# Minibinder replacements on the sheet face of a cupin domain

A phenylalanine on a β-strand lies at the centre of this site, flanked by aliphatic side chains, with aspartates toward the rim. The target was an (S)-ureidoglycine aminohydrolase cupin domain-containing protein from Actinomycetota, and the binder was a 78-residue helical minibinder. All structures and binding outcomes described here were computed, and none was measured.

Target sequence: MTKTPKAITTDVASLRDRMAPDPEQPSGVAGPWRYASLVDDPFEAGIWEAPVDSWREDGYPVDEFIVIIAGHLRLIEDDGTVLDLHAGDLGFVPQGWAGIWEVVEPVRKAYVVTT

Starting binder: MKKFHLEDVEGESSEEIRRFFEEMVDALIENGPIDKKRRKRYLAAAYILVALALTFTDVEDDDFEAEVEKLIKEVKRE

Modelled complex:
């Protein structure tokens, strides 16, 4: 359930201190997979961190804007197109996207998702 | 899928940052990833993203944050 949206300025400075284990990740990876949300409904926005890992997406459920703060994230489309995102790069992943997420170097990203 | 570089907005006024993201969203609409009818939603999403990213650069911009709050309200009305 979403909470009442907060003013973005009241929570942004404390975001790093609110990082917690990502509830969407498997048991046993809680430490490196961390996440903190700032804005709820109609968006979800926050910070996400992940270790070197790789997984397949069969139909991304949301539209997502990403900026990479640190590390190296790679997206591999089903047609073979590869997008490499490093610190300072901004990406957009559309709803319905299918392909492979690859964390090539431990990554920290800011993100905003919406349906 | 598109790649942009955050450096392009660093150090700019809130109006220039807004223009950059308007152009980015319009490019995404023109090239097919997003629906023109949802322009305000994607612009709000892009602005929220930049606000989060700016917390890591020691830049504060009250006008930019106000624009984000305004856009969120407009999206909620859609």
């Amino acid at each position: 359930m979403t909470k009442t949206p907060k003013a973005i300025t009241t929570d942004v400075a404390s975001l790093r201190d609110r990082m917690a284990p990502d509830p969407e990740q498997p048991s046993g990876v809680a430490g490196p997979w961390r996440y903190a949300s700032l804005v709820d409904d109609p968006f979800e926005a926050g910070i996400w961190e992940a270790p070197v890992d790789s997984w397949r997406e069969d139909g991304y459920p949301v539209d997502e804007f990403i900026v990479i703060i640190a590390g190296h994230l790679r997206l591999i489309e089903d047609d073979g197109t590869v997008l490499d995102l490093h610190a300072g790069d901004l990406g957009f992943v559309p709803q319905g996207w299918a392909g492979i997420w690859e964390v090539v170097e431990p990554v920290r990203k800011a993100y905003v998702v919406t349906t | 899928m598109k790649k942009f570089h955050l450096e392009d907005v660093e150090g700019e006024s809130s109006e220039e940052i807004r223009r950059f993201f308007e152009e980015m969203v319009d490019a995404l609409i023109e090239n097919g990833p997003i629906d023109k009818k949802r322009r305000k939603r994607y612009l709000a999403a892009a602005y929220i993203l930049v606000a989060l990213a700016l917390t890591f650069t020691d830049v504060e911009d009250d006008d930019f944050e106000a624009e984000v709050e305004k856009l969120i309200k407009e999206v909620k009305r859609e």

Binder helix 2 lay across that phenylalanine, target F65, while the binder's N-terminal segment made backbone hydrogen bonds with target G88, L90 and F92. Each design was compared with the parent sequence, meaning the best one found up to that point. Replacements always refer to the binder.

## A45V+V68N+I72N

Binder A45, in helix 2, touched target F43, F65 and V112, whereas V68 and I72 in helix 3 had no stable target contacts. The combination was expected to reduce affinity, and no reliable complex emerged. Valine may have crowded the interface, or the asparagines may have weakened the binder's fold.

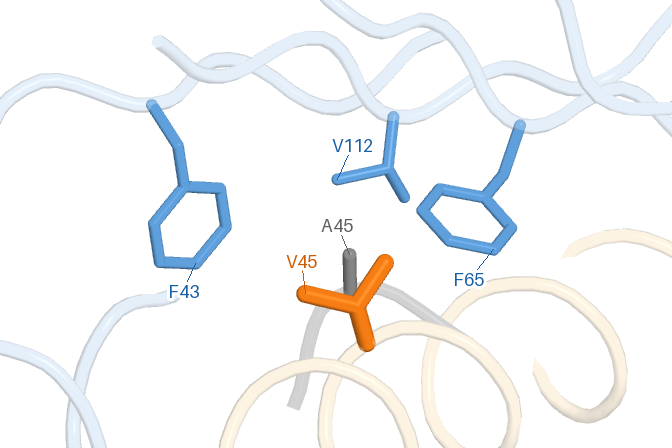
A45V is shown near target F43, F65 and V112, with the old side chain gray, the new one orange and target residues blue. Each close-up shows one of several predicted models, with close polar atoms joined by dashes; only those that persist from model to model count as bonds in the text.

## V75D

Binder V75, in helix 3, rested against target P42 and F43. Aspartate here was expected to reduce affinity, and the binder could not be placed with confidence. A carboxylate probably suited this nonpolar patch poorly.

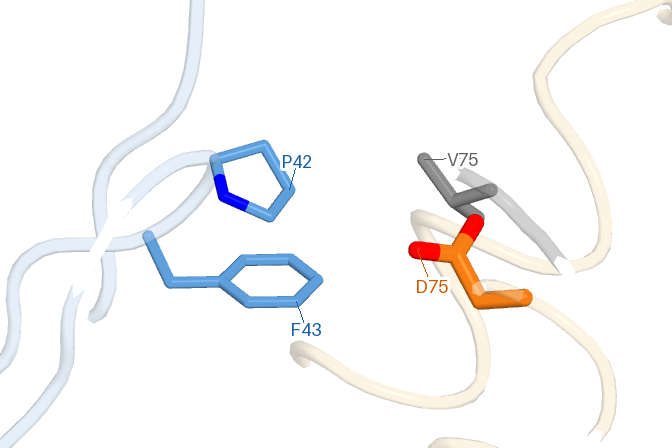
V75D is shown beside target P42 and F43.

## A51F+L52Q+E65T

In helix 2, binder A51 grazed target I8, and L52 lay against target A45, G46 and A110; binder E65 in helix 3 also met I8. Reduced affinity was expected, and the binding mode was uncertain. A polar amide on a nonpolar surface was one plausible cause, and the added phenyl ring another.

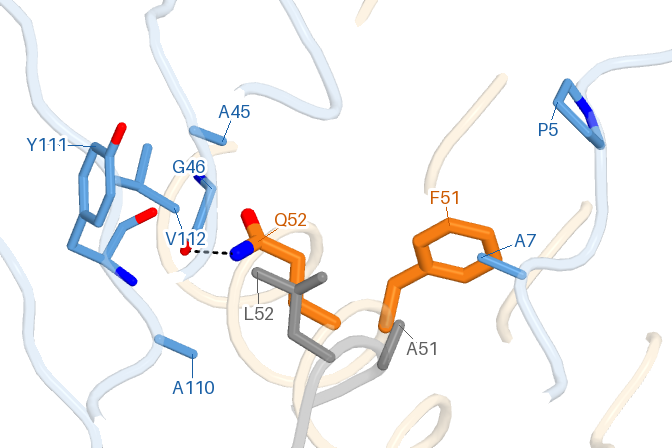
L52Q and A51F are shown near target A45, G46, A110 and V112.

## A45G+I48K+L49V

These replacements all lay in helix 2. Binder A45 touched target F43, F65 and V112; I48 met I8, F43 and V112; and L49 contacted F65, I66, V67, L90, A110, Y111 and V112. Together they were expected to enhance affinity greatly, and this design became the parent sequence.

Binder K48 formed a salt bridge with target D40 while still lying against F43. V49 kept all the leucine's partners except L90, G45 only brushed its neighbours, and binder A46 now reached target F65. Smaller side chains may have let the helix seat better while lysine added a charge pair, although no replacement was tested alone.

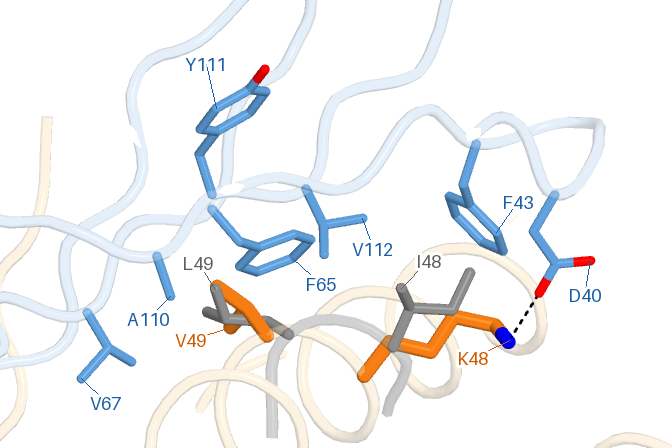
L49V and I48K are shown with target D40, F43, F65, V67 and V112.

## P33M

Binder P33, in the loop before helix 2, contacted target F92 and P94. Methionine was expected to enhance affinity and was carried forward. It touched only F92, while binder Y42 took over from R41 in packing against target T114, and binder T55 gained a backbone hydrogen bond to target R16. Removing proline may have relaxed the loop, but the local contacts did not explain the gain.

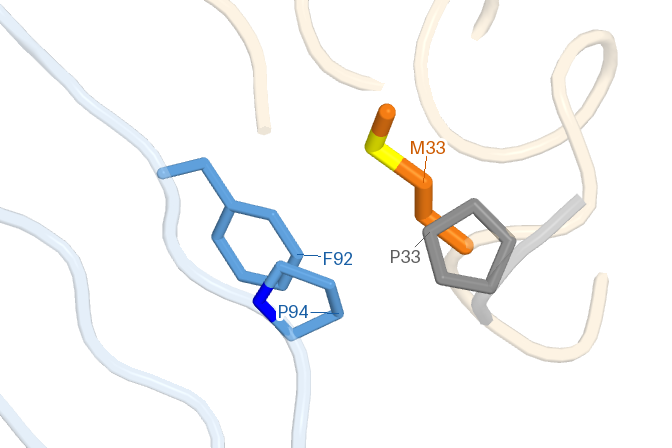
P33M is shown beside target F92 and P94.

## Y42V

Binder Y42, in helix 2, hydrogen-bonded to target D63 and lay against D63, F65, F92 and T114. Valine was expected to reduce affinity sharply. It reached only F65, and new salt bridges elsewhere did not compensate. Tyrosine probably suited this spot because its ring covered aromatic surface while its hydroxyl could reach the aspartate.

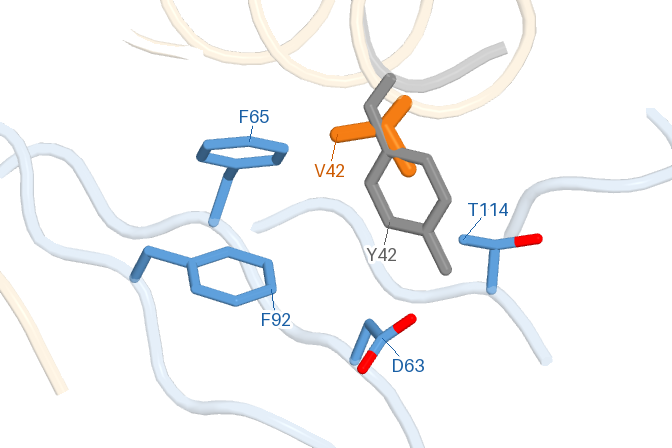
Y42V is shown with target D63, F65, F92 and T114.

## E69D

Binder E69, in helix 3, touched target K6. The shorter acid left expected affinity about unchanged and was not retained. D69 merely skimmed target A7, suggesting that the original peripheral contact contributed little.

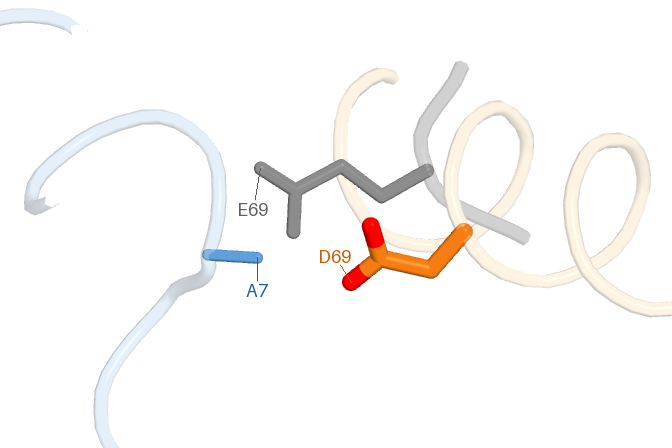
E69D is shown near target A7, with the old binder laid onto the new pose.

## F4L+L28I+V49I

Binder F4, in the N-terminal segment, met target L90 through packing and a backbone hydrogen bond. L28 in helix 1 touched target F65 and F92, and V49 occupied the central patch around F65, V67 and V112. This design was expected to reduce affinity greatly.

Binder L4 and I49 kept the same partners, but I28 lost target F65, and binder K2 lost its backbone bond to target F92. The larger residue at 49 may have lifted the helix, though the three effects could not be separated.

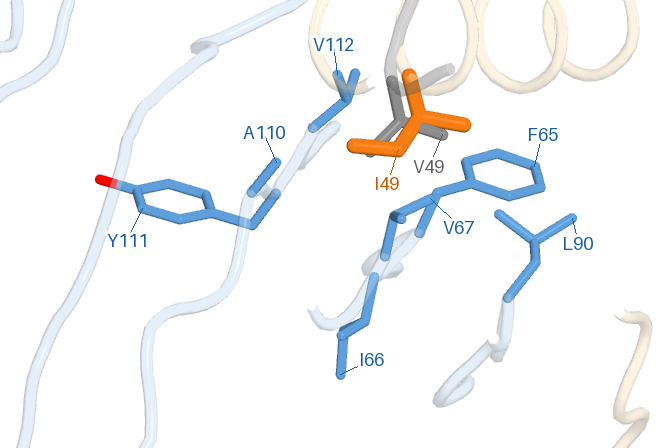
V49I is shown among target F65, V67, L90, A110 and V112.

## V49F

Binder V49 contacted target F65, I66, V67, A110, Y111 and V112. With phenylalanine, a large reduction in affinity was expected, and no dependable pose was found. The central patch probably had no room for a ring.

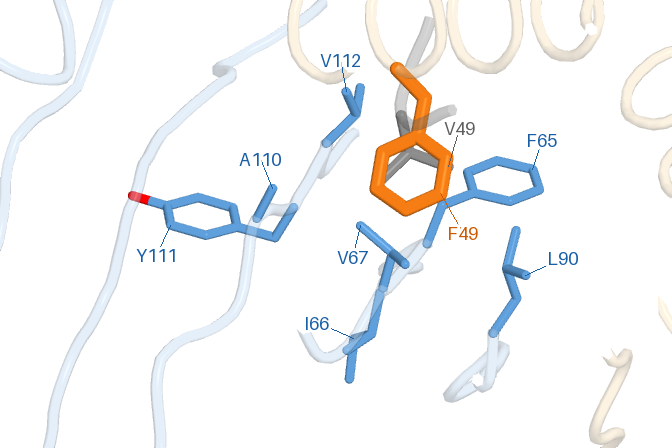
V49F is shown among target F65, V67, A110, Y111 and V112.

## M24F

Binder M24, in helix 1, touched only target L90. Phenylalanine was expected to enhance affinity, and the design became the parent sequence. F24 reached target F65, L90 and G91, while binder F20 gained L90 and M33 gained P94, although binder M1 lost several contacts. The ring probably filled open space beside target F65.

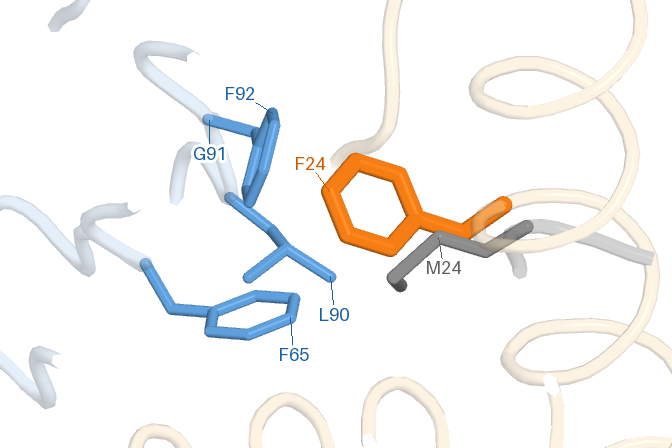
M24F is shown with target F65, L90, G91 and F92.

## L6F+V49I+F56L

Binder L6 touched target V67 and bonded to the G88 backbone, and V49 sat on the central patch. F56, near the end of helix 2, lay against target V12, R16, I47 and R108. The combination was expected to reduce affinity substantially.

Binder F6 added packing on target G88 and I49 kept its partners, but L56 packed only on I47. Binder L52 also lost target A45 and I47. Lost aromatic coverage may have contributed, as may crowding by isoleucine, which had now appeared in two strongly disfavoured designs.

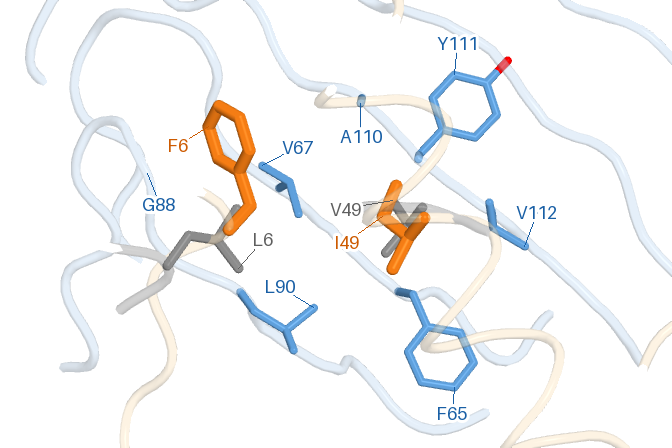
V49I and L6F are shown with target F65, V67, G88, L90 and V112.

## T55Y

Binder T55, in helix 2, touched target T9 and V12. Tyrosine was expected to leave affinity much the same and was not adopted. It kept V12 and exchanged T9 for packing and a backbone hydrogen bond with target K3, apparently an even trade at the rim.

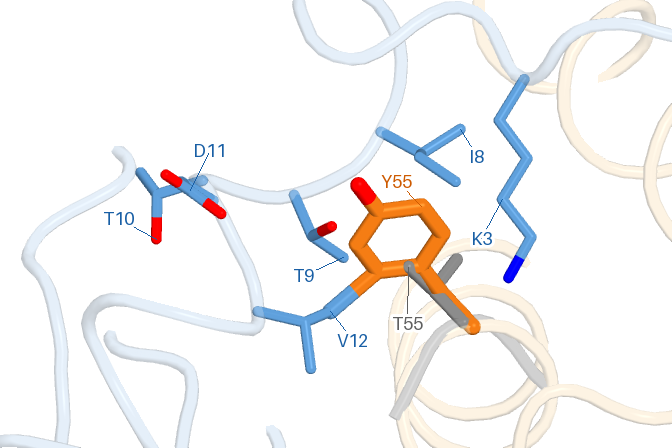
T55Y is shown near target K3, T9 and V12.

## L6I+F56E+D58G

Binder L6 met target V67 and G88, F56 covered V12, R16, I47 and R108, and D58 in the following loop grazed R16. These replacements were expected to reduce affinity.

Binder I6 kept its partners, and G58 made no lasting contact. E56 formed a salt bridge with target R16 and reached I69, but lost V12 and R108, while binder H5 lost its hydrogen bond to target D89. As with leucine, giving up the ring at 56 may have been costly, even with a charge pair in return.

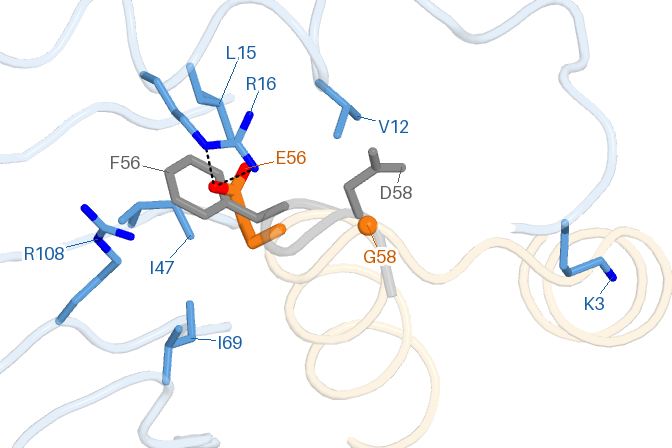
F56E and D58G are shown with target V12, R16, I47, I69 and R108.

## F4A+K48E+L52Q

Binder F4 bonded to the backbone of target L90, K48 paired with D40 and touched F43, and L52 contacted target V12, A45, G46, I47 and A110. Reduced affinity was expected for this design.

The pose shifted, although binder A4 kept the backbone bond. E48 lost the salt bridge, and Q52 retained only target A45. Both charge reversal near D40 and lost nonpolar packing were plausible causes.

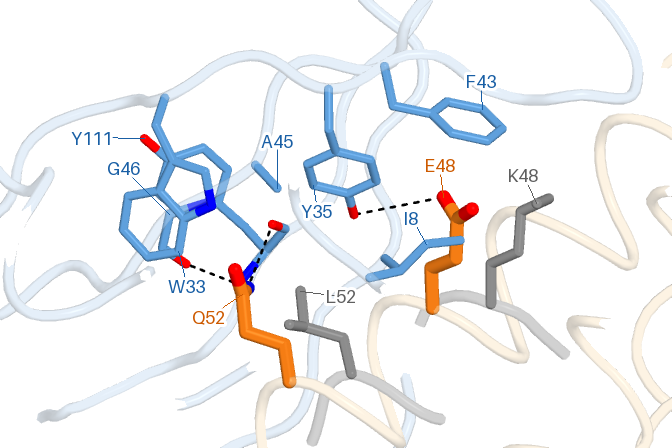
L52Q and K48E are shown near target F43, A45, G46 and Y111.

## T57S

Binder T57, at the end of helix 2, rested on target I69. Serine made no clear difference to expected affinity and was not kept. It scarcely reached I69, so the threonine methyl probably mattered little.

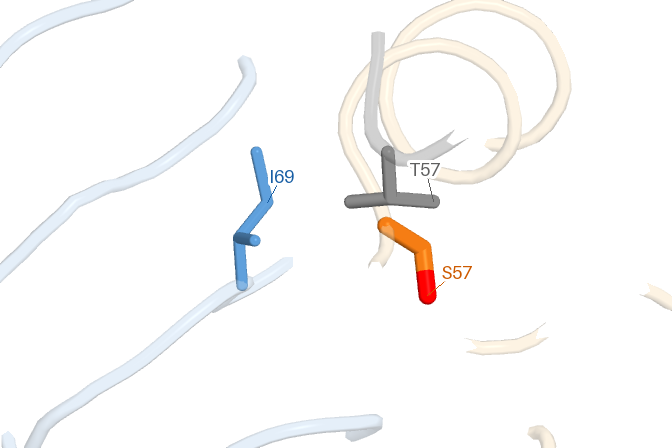
T57S is shown beside target I69.

## A53L

Binder A53, in helix 2, touched target V67. Leucine was expected to reduce affinity greatly. It contacted both V67 and I69, so the contacts alone did not explain the loss. Its bulk may have held the helix away from the sheet.

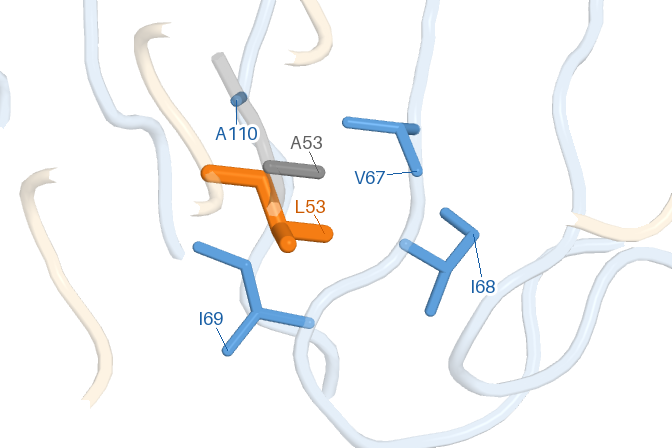
A53L is shown with target V67, I68, I69 and A110.

## The best design

The best design was the one that introduced M24F, and it carried M24F+P33M+A45G+I48K+L49V relative to the start. It was expected to enhance affinity greatly over the starting binder, and its interface was modelled with confidence.

Final binder: MKKFHLEDVEGESSEEIRRFFEEFVDALIENGMIDKKRRKRYLAGAYKVVALALTFTDVEDDDFEAEVEKLIKEVKRE

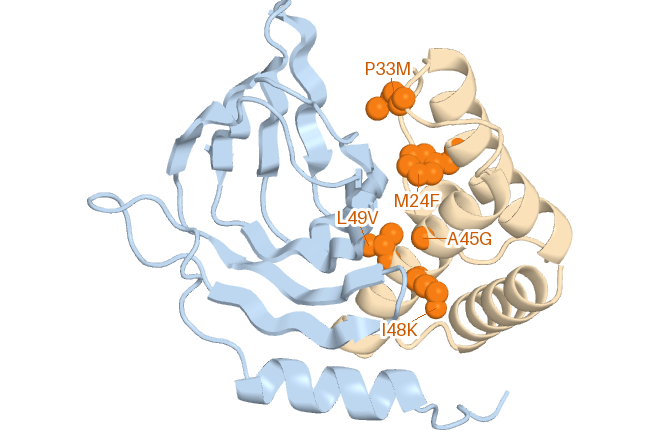
The whole final complex is shown with the target pale blue, the binder pale orange and side chains that differ from the start as orange spheres.

## What this target wants from a binder

The predictions favoured small residues where helix 2 crossed target F65, V67 and V112: valine at binder position 49, alanine at 53 and, as part of a combined change, glycine at 45. Around this centre they favoured larger side chains, with binder F24 beside target F65 and L90, M33 on F92, and Y42 linking F65 and F92 to D63.

Evidence from combined replacements also supported lysine at binder position 48 facing target D40, leucine at 52 over target A45 and G46, and phenylalanine at 56 against target V12, R16 and I47. Binder F4 and L6 maintained backbone pairing with target L90 and G88, while positions 55, 57 and 69 tolerated the changes tried.

The predictions disfavoured added bulk at binder positions 49 and 53, valine in place of tyrosine at 42, and aspartate at 75 beside target P42 and F43. With less certainty, they also argued against glutamine at 52, an acid at 48 and loss of the ring at 56.